# Designing a minibinder against a pearl oyster Kunitz protein

The target was BPTI/Kunitz domain-containing protein 3 from *Pinctada maxima*, possibly represented by only part of its chain. The site lay toward the C-terminal end of this sequence and comprised a short helix, neighbouring strands and loops.

Target sequence: QFDPSKWFMGSNLGGLQGFGVLPARCLNYLEAGYSRGNRLPSHRFFFNSTSGNCEQFVYYGRGGNRNNFRDVFKCMKSCGCKQQRNGGVPCNPPSQPVVRYYYDTFTKLCNTFQHTGCGGNSNHFKDWNDCFFTCGNGFET

Starting minibinder, 67 residues: DEQKESEERMEKYMEILKSKKSRERLVKHLQAAMENGWNNFSPVTQKQAEQVMKKAKKLAKKEEAAQ

Backbone model:
């Protein structure tokens, strides 16, 4: 007979995978704010939960929400590094899997995993040093 | 070029070693890397990590002796 618990345990909900471990600030919409007074526009980063990446946007100086970081490394440490690892999608043309690094939120260490080389999310590094300096080198928030 | 990248990486490690808390975090990560995926590191990176571990041990020993 069909086991529905197996479906929920093994299934992805599309763009929602990884949300169960992400801080609430990472799930806020992009809010560019507004311009008023002596506050000037600046470039900021937000975590895009659909793409799994920290992406740049223009922030107008006032308002917005906590999904707003002054640099990409703060966005990564708060959000990107906390995503579940994702092995990517098949490449076109096909290629052999490669060994990559990811930050493991359970052990809080950088580990290896197999990746297609295509797609995935931003918790994915070609070099252990990049994983360490981006995710592992600092205090957790 | 590889020499410049190696020197920049070493400078980042030396900065981390200045604080006891960040030093201990780096040591933990390097130990795990040695246990889990060391073969994927370049020989240059492996040598640098060994140097960093050696320096970290000396600093910890100095701090213990000063107490």
């Amino acid at each position: 007979q069909f086991d529905p618990s197996k479906w929920f345990m093994g299934s992805n909900l599309g763009g929602l995978q990884g949300f169960g471990v992400l801080p609430a600030r990472c799930l806020n919409y992009l809010e560019a704010g507004y311009s008023r007074g002596n506050r000037l526009p600046s470039h900021r980063f937000f975590f895009n939960s659909t793409s799994g990446n920290c992406e740049q946007f223009v922030y107008y100086g006032r308002g917005g929400n906590r999904n707003n970081f002054r640099d990409v490394f703060k966005c990564m440490k708060s959000c990107g590094c906390k995503q579940q690892r994702n092995g990517g999608v098949p490449c076109n043309p096909p290629s052999q899997p490669v060994v990559r690094y990811y930050y493991d939120t359970f052990t809080k260490l950088c580990n290896t995993f197999q990746h297609t080389g295509c797609g995935g999310n931003s918790n994915h590094f070609k070099d252990w040093n990049d994983c360490f300096f981006t995710c592992g080198n600092g205090f957790e928030t | 070029d590889e020499q410049k990248e190696s020197e920049e990486r070493m400078e980042k490690y030396m900065e981390i070693l200045k604080s006891k808390k960040s030093r201990e975090r780096l040591v933990k990560h390097l130990q795990a890397a040695m246990e889990n995926g060391w073969n994927n590191f370049s020989p240059v990176t492996q040598k640098q990590a060994e140097q960093v571990m050696k320096k970290a041990k000396k600093l910890a020993k100095k701090e213990e002796a000063a107490q």

All structures and effects on binding were inferred by computation, and none was observed experimentally. Each round introduced substitutions into the best design so far, called the reference. The first reference was the three-helix starting design, which could not be placed reliably on the target.

## 1. Y13F

Y13F left predicted affinity about the same. Removing this hydroxyl from binder helix 1 did not settle the binding mode, and the starting design remained the reference.

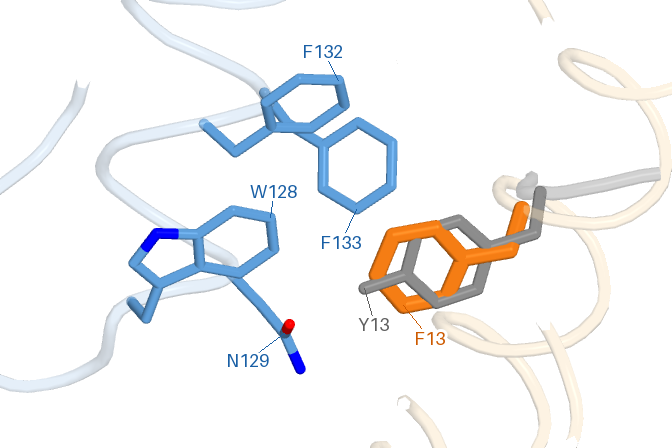
Y13F, with the old side chain in gray, the new in orange, and target Trp128, Asn129, Phe132 and Phe133 in blue. The close-ups each come from a single predicted structure, whose polar contacts are dashed; the text follows the consensus of the predictions, so the two can differ.

## 2. R9Y/R25K/H29Y

R9Y/R25K/H29Y was predicted neither to stabilize nor to destabilize the complex. Binder helices 1 and 2 each gained a tyrosine and position 25 stayed positive, but placement remained uncertain and nothing was kept.

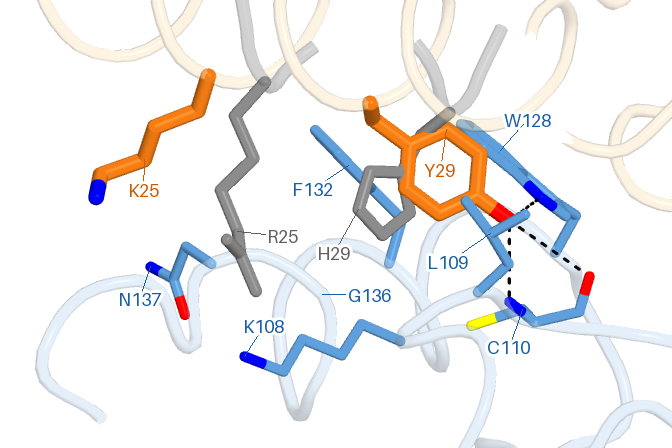
H29Y and R25K with target Leu109, Cys110, Trp128 and Phe132.

## 3. R9Y/H29Y

With R9Y/H29Y, predicted affinity was again essentially unchanged. The two tyrosines gave no dependable pose with either arginine or lysine at binder position 25, and the reference stood.

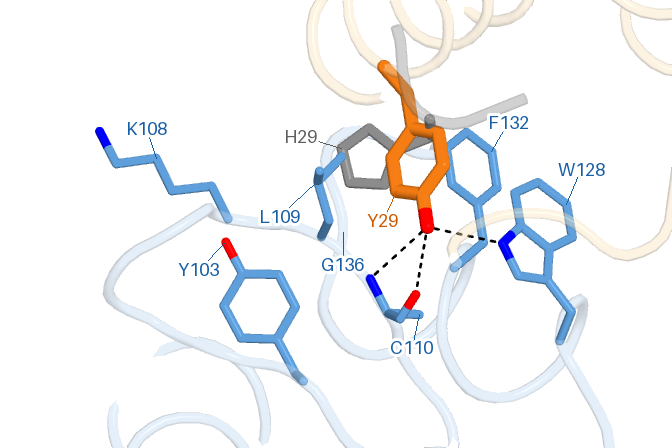
H29Y with target Lys108, Leu109, Trp128 and Phe132.

## 4. K28A/H29Q/A33L

K28A/H29Q/A33L was predicted to destabilize the complex and was discarded. Binder helix 2 became less positive and more hydrophobic, but no trustworthy contacts were available to explain the result.

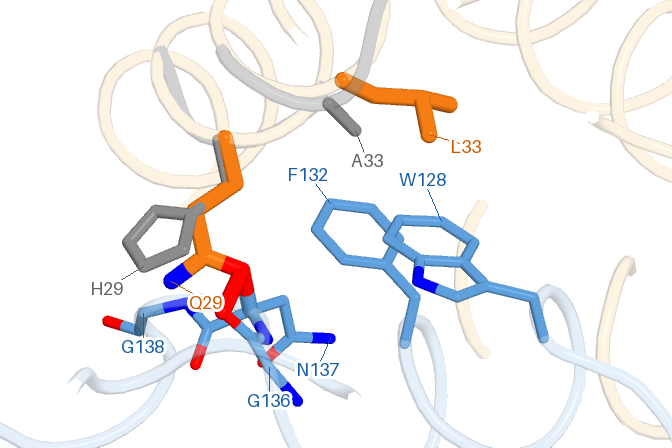
H29Q and A33L with target Trp128 and Phe132, the old binder superposed on the new pose.

## 5. K12A/R25S/K28P

Predicted affinity was lower for K12A/R25S/K28P, which was dropped. The binder lost three positive charges, and proline may have distorted helix 2, although the unresolved pose left the cause open.

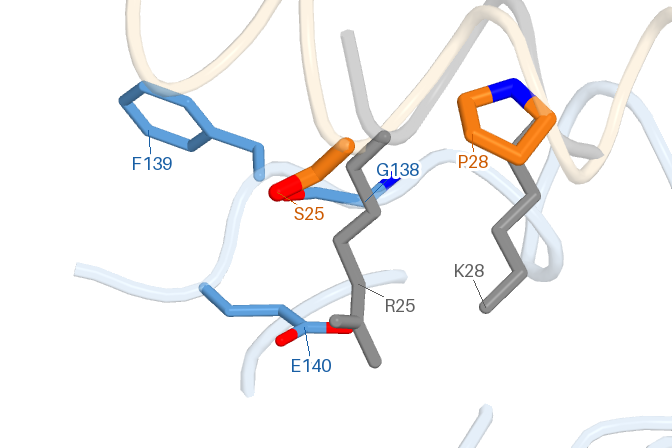
R25S and K28P with target Phe139 and Glu140, the old binder superposed on the new pose.

## 6. R9A/K21Q

R9A/K21Q lowered predicted affinity and was not retained. Binder helices 1 and 2 each lost a basic side chain, but neither design docked convincingly enough to suggest an explanation.

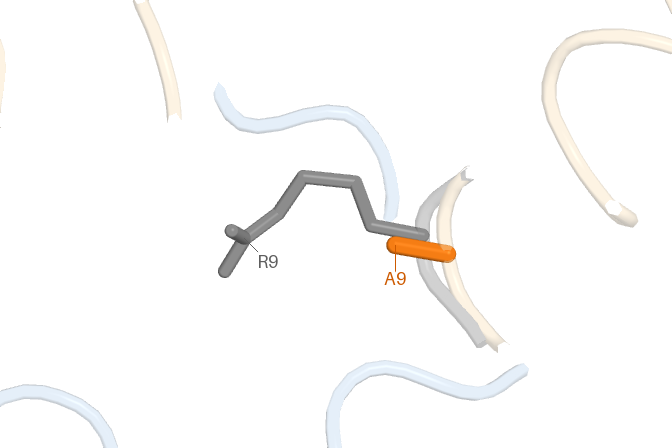
R9A, the old binder superposed on the new pose, with no target residue near enough to draw.

## 7. R9Y/R25K/N39K

R9Y/R25K/N39K was predicted to stabilize the complex slightly and became the reference. A defined pose emerged. Binder Tyr9 lay against target Asn129 and Phe133 and hydrogen-bonded to Asp130, its ring and hydroxyl suiting this partly aromatic, partly polar patch. Binder Lys25 formed a salt bridge with target Glu140, while Lys39, in a binder loop, made no persistent contact. This round alone could not apportion the gain.

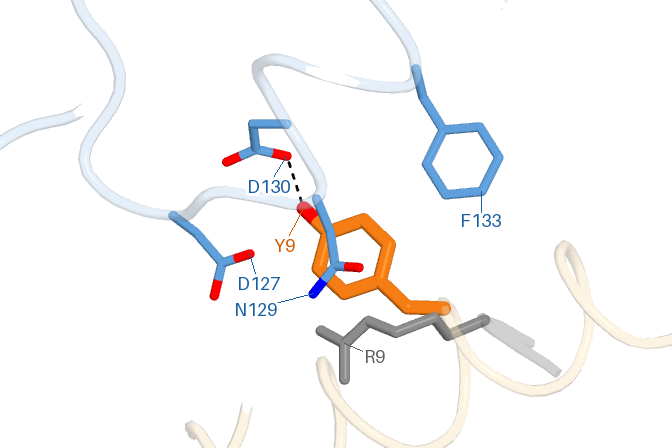
R9Y with target Asp127, Asn129, Asp130 and Phe133.

## 8. K25R

The reversion K25R made little difference to predicted affinity, so Lys25 stayed. Arginine exchanged the salt bridge with target Glu140 for a hydrogen bond to the Asn137 backbone and contact with Gly138. Elsewhere, binder His29, Asn40 and Thr45 gained interactions, while Tyr13 lost its packing against target Asn129. These changes apparently balanced out.

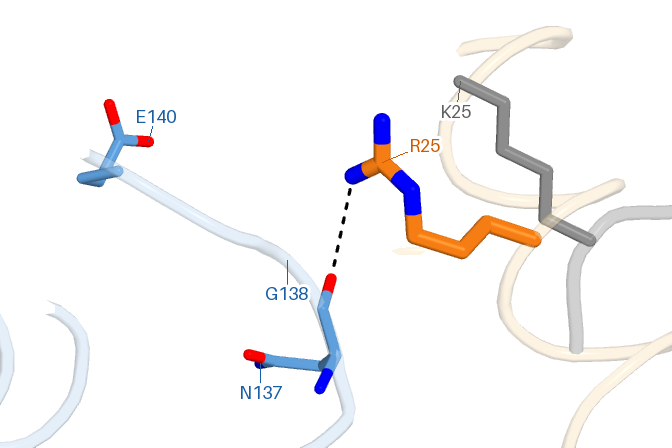
K25R with target Asn137, Gly138 and Glu140.

## 9. A33I

A33I was predicted to destabilize the complex and was rejected. Ala33, in binder helix 2, had rested against target Trp128, whereas the variant had no reliable placement. Isoleucine was probably too bulky for the space beside the indole ring.

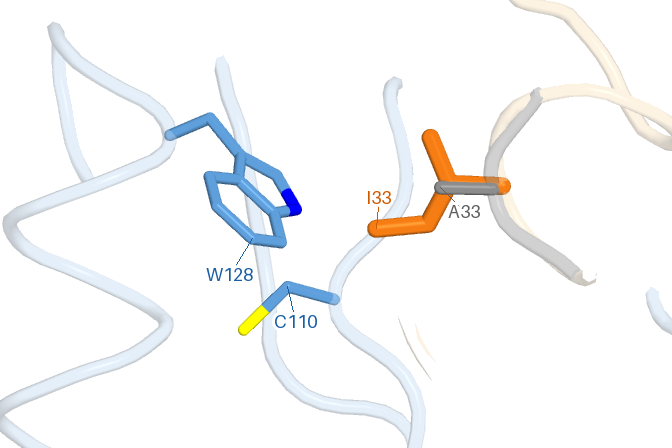
A33I with target Cys110 and Trp128, the old binder superposed on the new pose.

## 10. Y9N/N36L/T45Y

Predicted affinity fell with Y9N/N36L/T45Y, and the reference was kept. The pose became uncertain once the binder lost Tyr9 against the target helix, Asn36 grazing target Leu109 and Asn111, and Thr45 against target Trp128. Losing a ring at position 9 or crowding at 45 could have contributed, but neither was isolated.

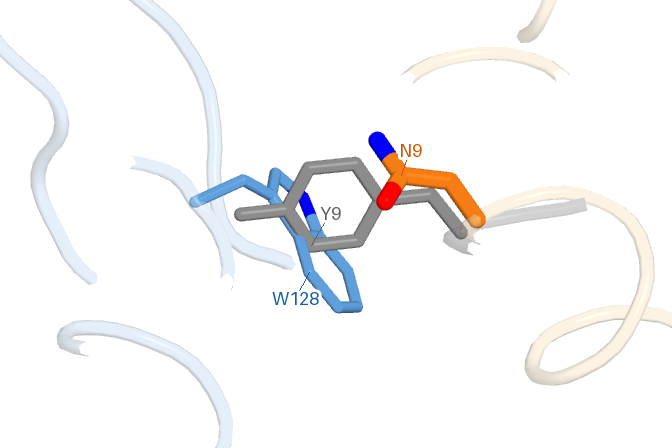
Y9N with target Trp128, the old binder superposed on the new pose.

## 11. K25I/L26I

K25I/L26I gave lower predicted affinity and was set aside. Binder Lys25 had paired with target Glu140, and Leu26 had touched target Phe132, but the variant's binding mode was unresolved. The lost charge, or adjacent β-branched residues in helix 2, may have been responsible.

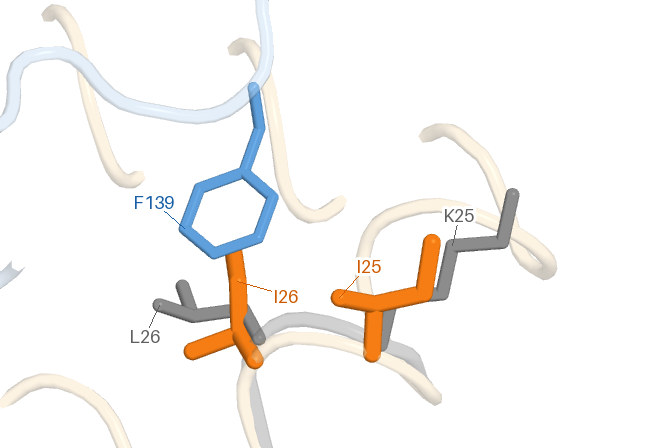
K25I and L26I with target Phe139, the old binder superposed on the new pose.

## 12. H29Y

H29Y was predicted to stabilize the complex and was carried forward. In binder helix 2, His29 had contacted only target Phe132. Tyr29 also reached Leu109 and Trp128 and hydrogen-bonded to the backbone of Lys108 and Cys110, suggesting that its longer side chain bridged the target's helix and strand. Binder Lys25 and Leu26 gained contact with target Phe139, while Tyr13 and Ile16 lost packing against target Asn129 and Phe133, respectively.

This design differed from the neutral variant of round 2 only by N39K. Binder Lys39 therefore appeared to matter in this background, although its contacts did not show why.

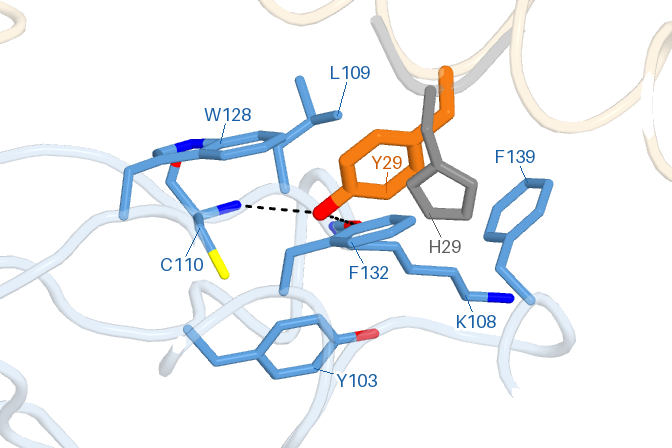
H29Y with target Lys108, Leu109, Cys110, Trp128 and Phe132.

## 13. Y9R/Y13L/F41L

Predicted affinity was far lower after Y9R/Y13L/F41L, which was discarded. Binder Tyr9 and Tyr13 had both contacted target Phe133 and hydrogen-bonded to Asp130 and Asn129, respectively. Phe41, in the binder loop, had nestled among target Tyr101, Asn111, Thr112 and Trp128. No credible pose survived, suggesting that these rings collectively supported the interface.

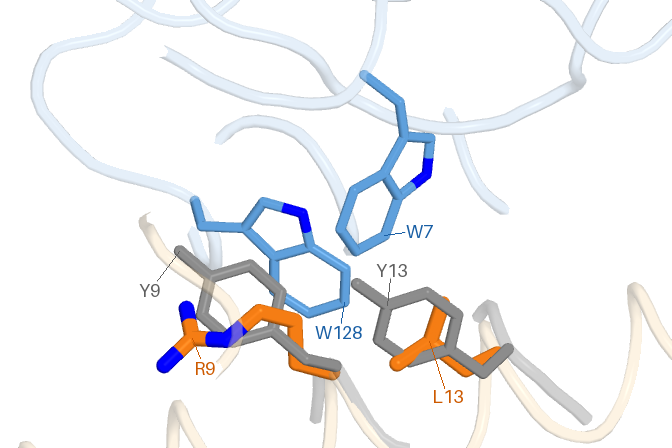
Y9R and Y13L with target Trp7 and Trp128, the old binder superposed on the new pose.

## 14. N36R/A49I

N36R/A49I raised predicted affinity and entered the reference. In the binder loop, Arg36 preserved asparagine's contact with target Leu109 and its backbone hydrogen bond to Asn111. In helix 3, Ile49 reached target Trp128, where alanine had made no lasting contact. Added hydrophobic burial was a plausible cause, but neither substitution was tested alone.

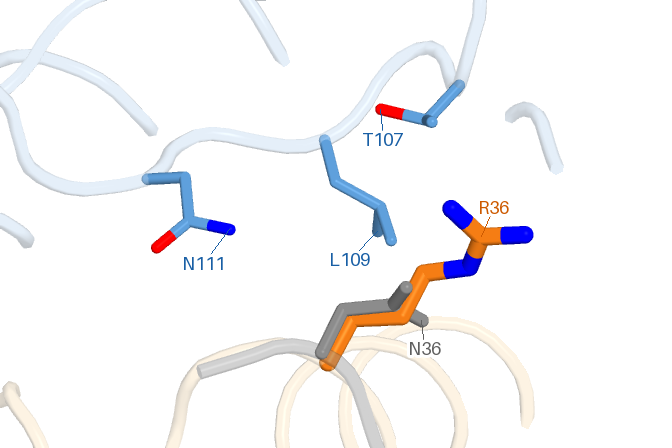
N36R with target Thr107, Leu109 and Asn111.

## 15. Q31E/A33T/L59K

Predicted affinity was higher with Q31E/A33T/L59K, which became the reference. Binder Ala33 had by now only brushed target Leu109 and Trp128, whereas Thr33 sat against Trp128. Being smaller, threonine may have fitted where isoleucine had not, though the background also differed. Binder positions 31 and 59 stayed off the interface, but their new charges could have contributed indirectly.

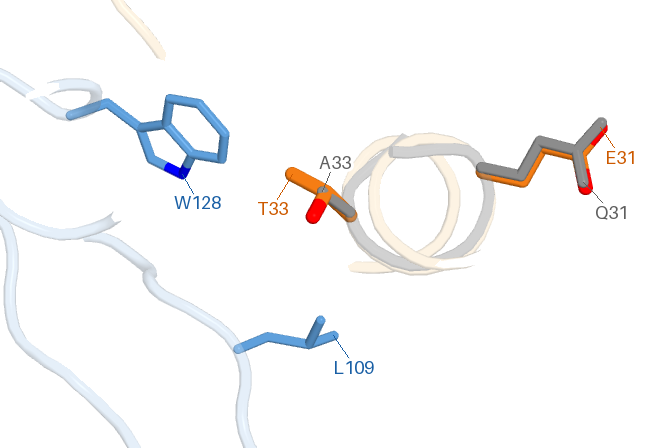
A33T and Q31E with target Leu109 and Trp128.

## 16. K25I/Y29L/R36V

K25I/Y29L/R36V was predicted to destabilize the complex and was not adopted. Binder Ile25 still touched target Phe139. Leu29 met target Phe132 and Asn137 but lost tyrosine's contacts with Leu109, Trp128 and Phe139 and its hydrogen bond to the Cys110 backbone. Val36 merely skimmed target Leu109 and Asn111, without Arg36's backbone hydrogen bond or reach to Thr107. A looser hold on the target strand was a likely cause, although binder Glu5 also approached the like-charged target Asp130.

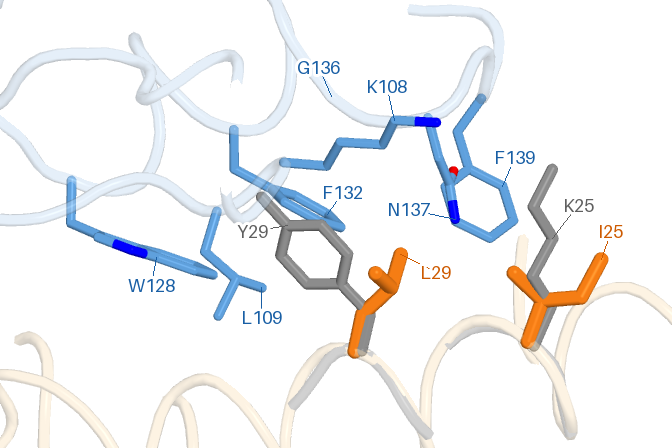
Y29L and K25I with target Leu109, Trp128, Phe132, Asn137 and Phe139.

## The final design and what the target favors

The best design came from round 15 and carried R9Y/R25K/H29Y/Q31E/A33T/N36R/N39K/A49I/L59K. Its predicted affinity was far higher than that of the starting design, and its interface was modelled with moderate confidence.

Final sequence: DEQKESEEYMEKYMEILKSKKSREKLVKYLEATMERGWKNFSPVTQKQIEQVMKKAKKKAKKEEAAQ

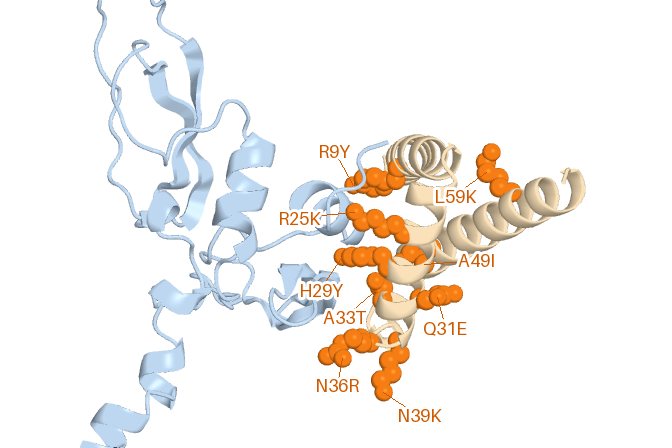
The final complex, with the target pale blue, the binder pale orange and side chains differing from the start as orange spheres.

The predictions favored covering target Trp128, Phe132 and Phe133 with aromatic and aliphatic side chains while hydrogen-bonding around them. The clearest case, once a pose was established, was tyrosine at binder position 29, linking this patch to the target's Cys110 backbone. Binder Tyr9, Tyr13 and Phe41 were supported as a group. Leu30, Thr33, Thr45 and Ile49 completed the binder's enclosure of target Trp128, Leu26 covered target Phe132 and Phe139, and Arg36 lay along target Leu109. Lysine appeared useful at binder position 39, while lysine and arginine fared alike at 25.

The predictions disfavored isoleucine at binder position 33, along with combinations that stripped away interface aromatics or put proline or adjacent isoleucines into helix 2.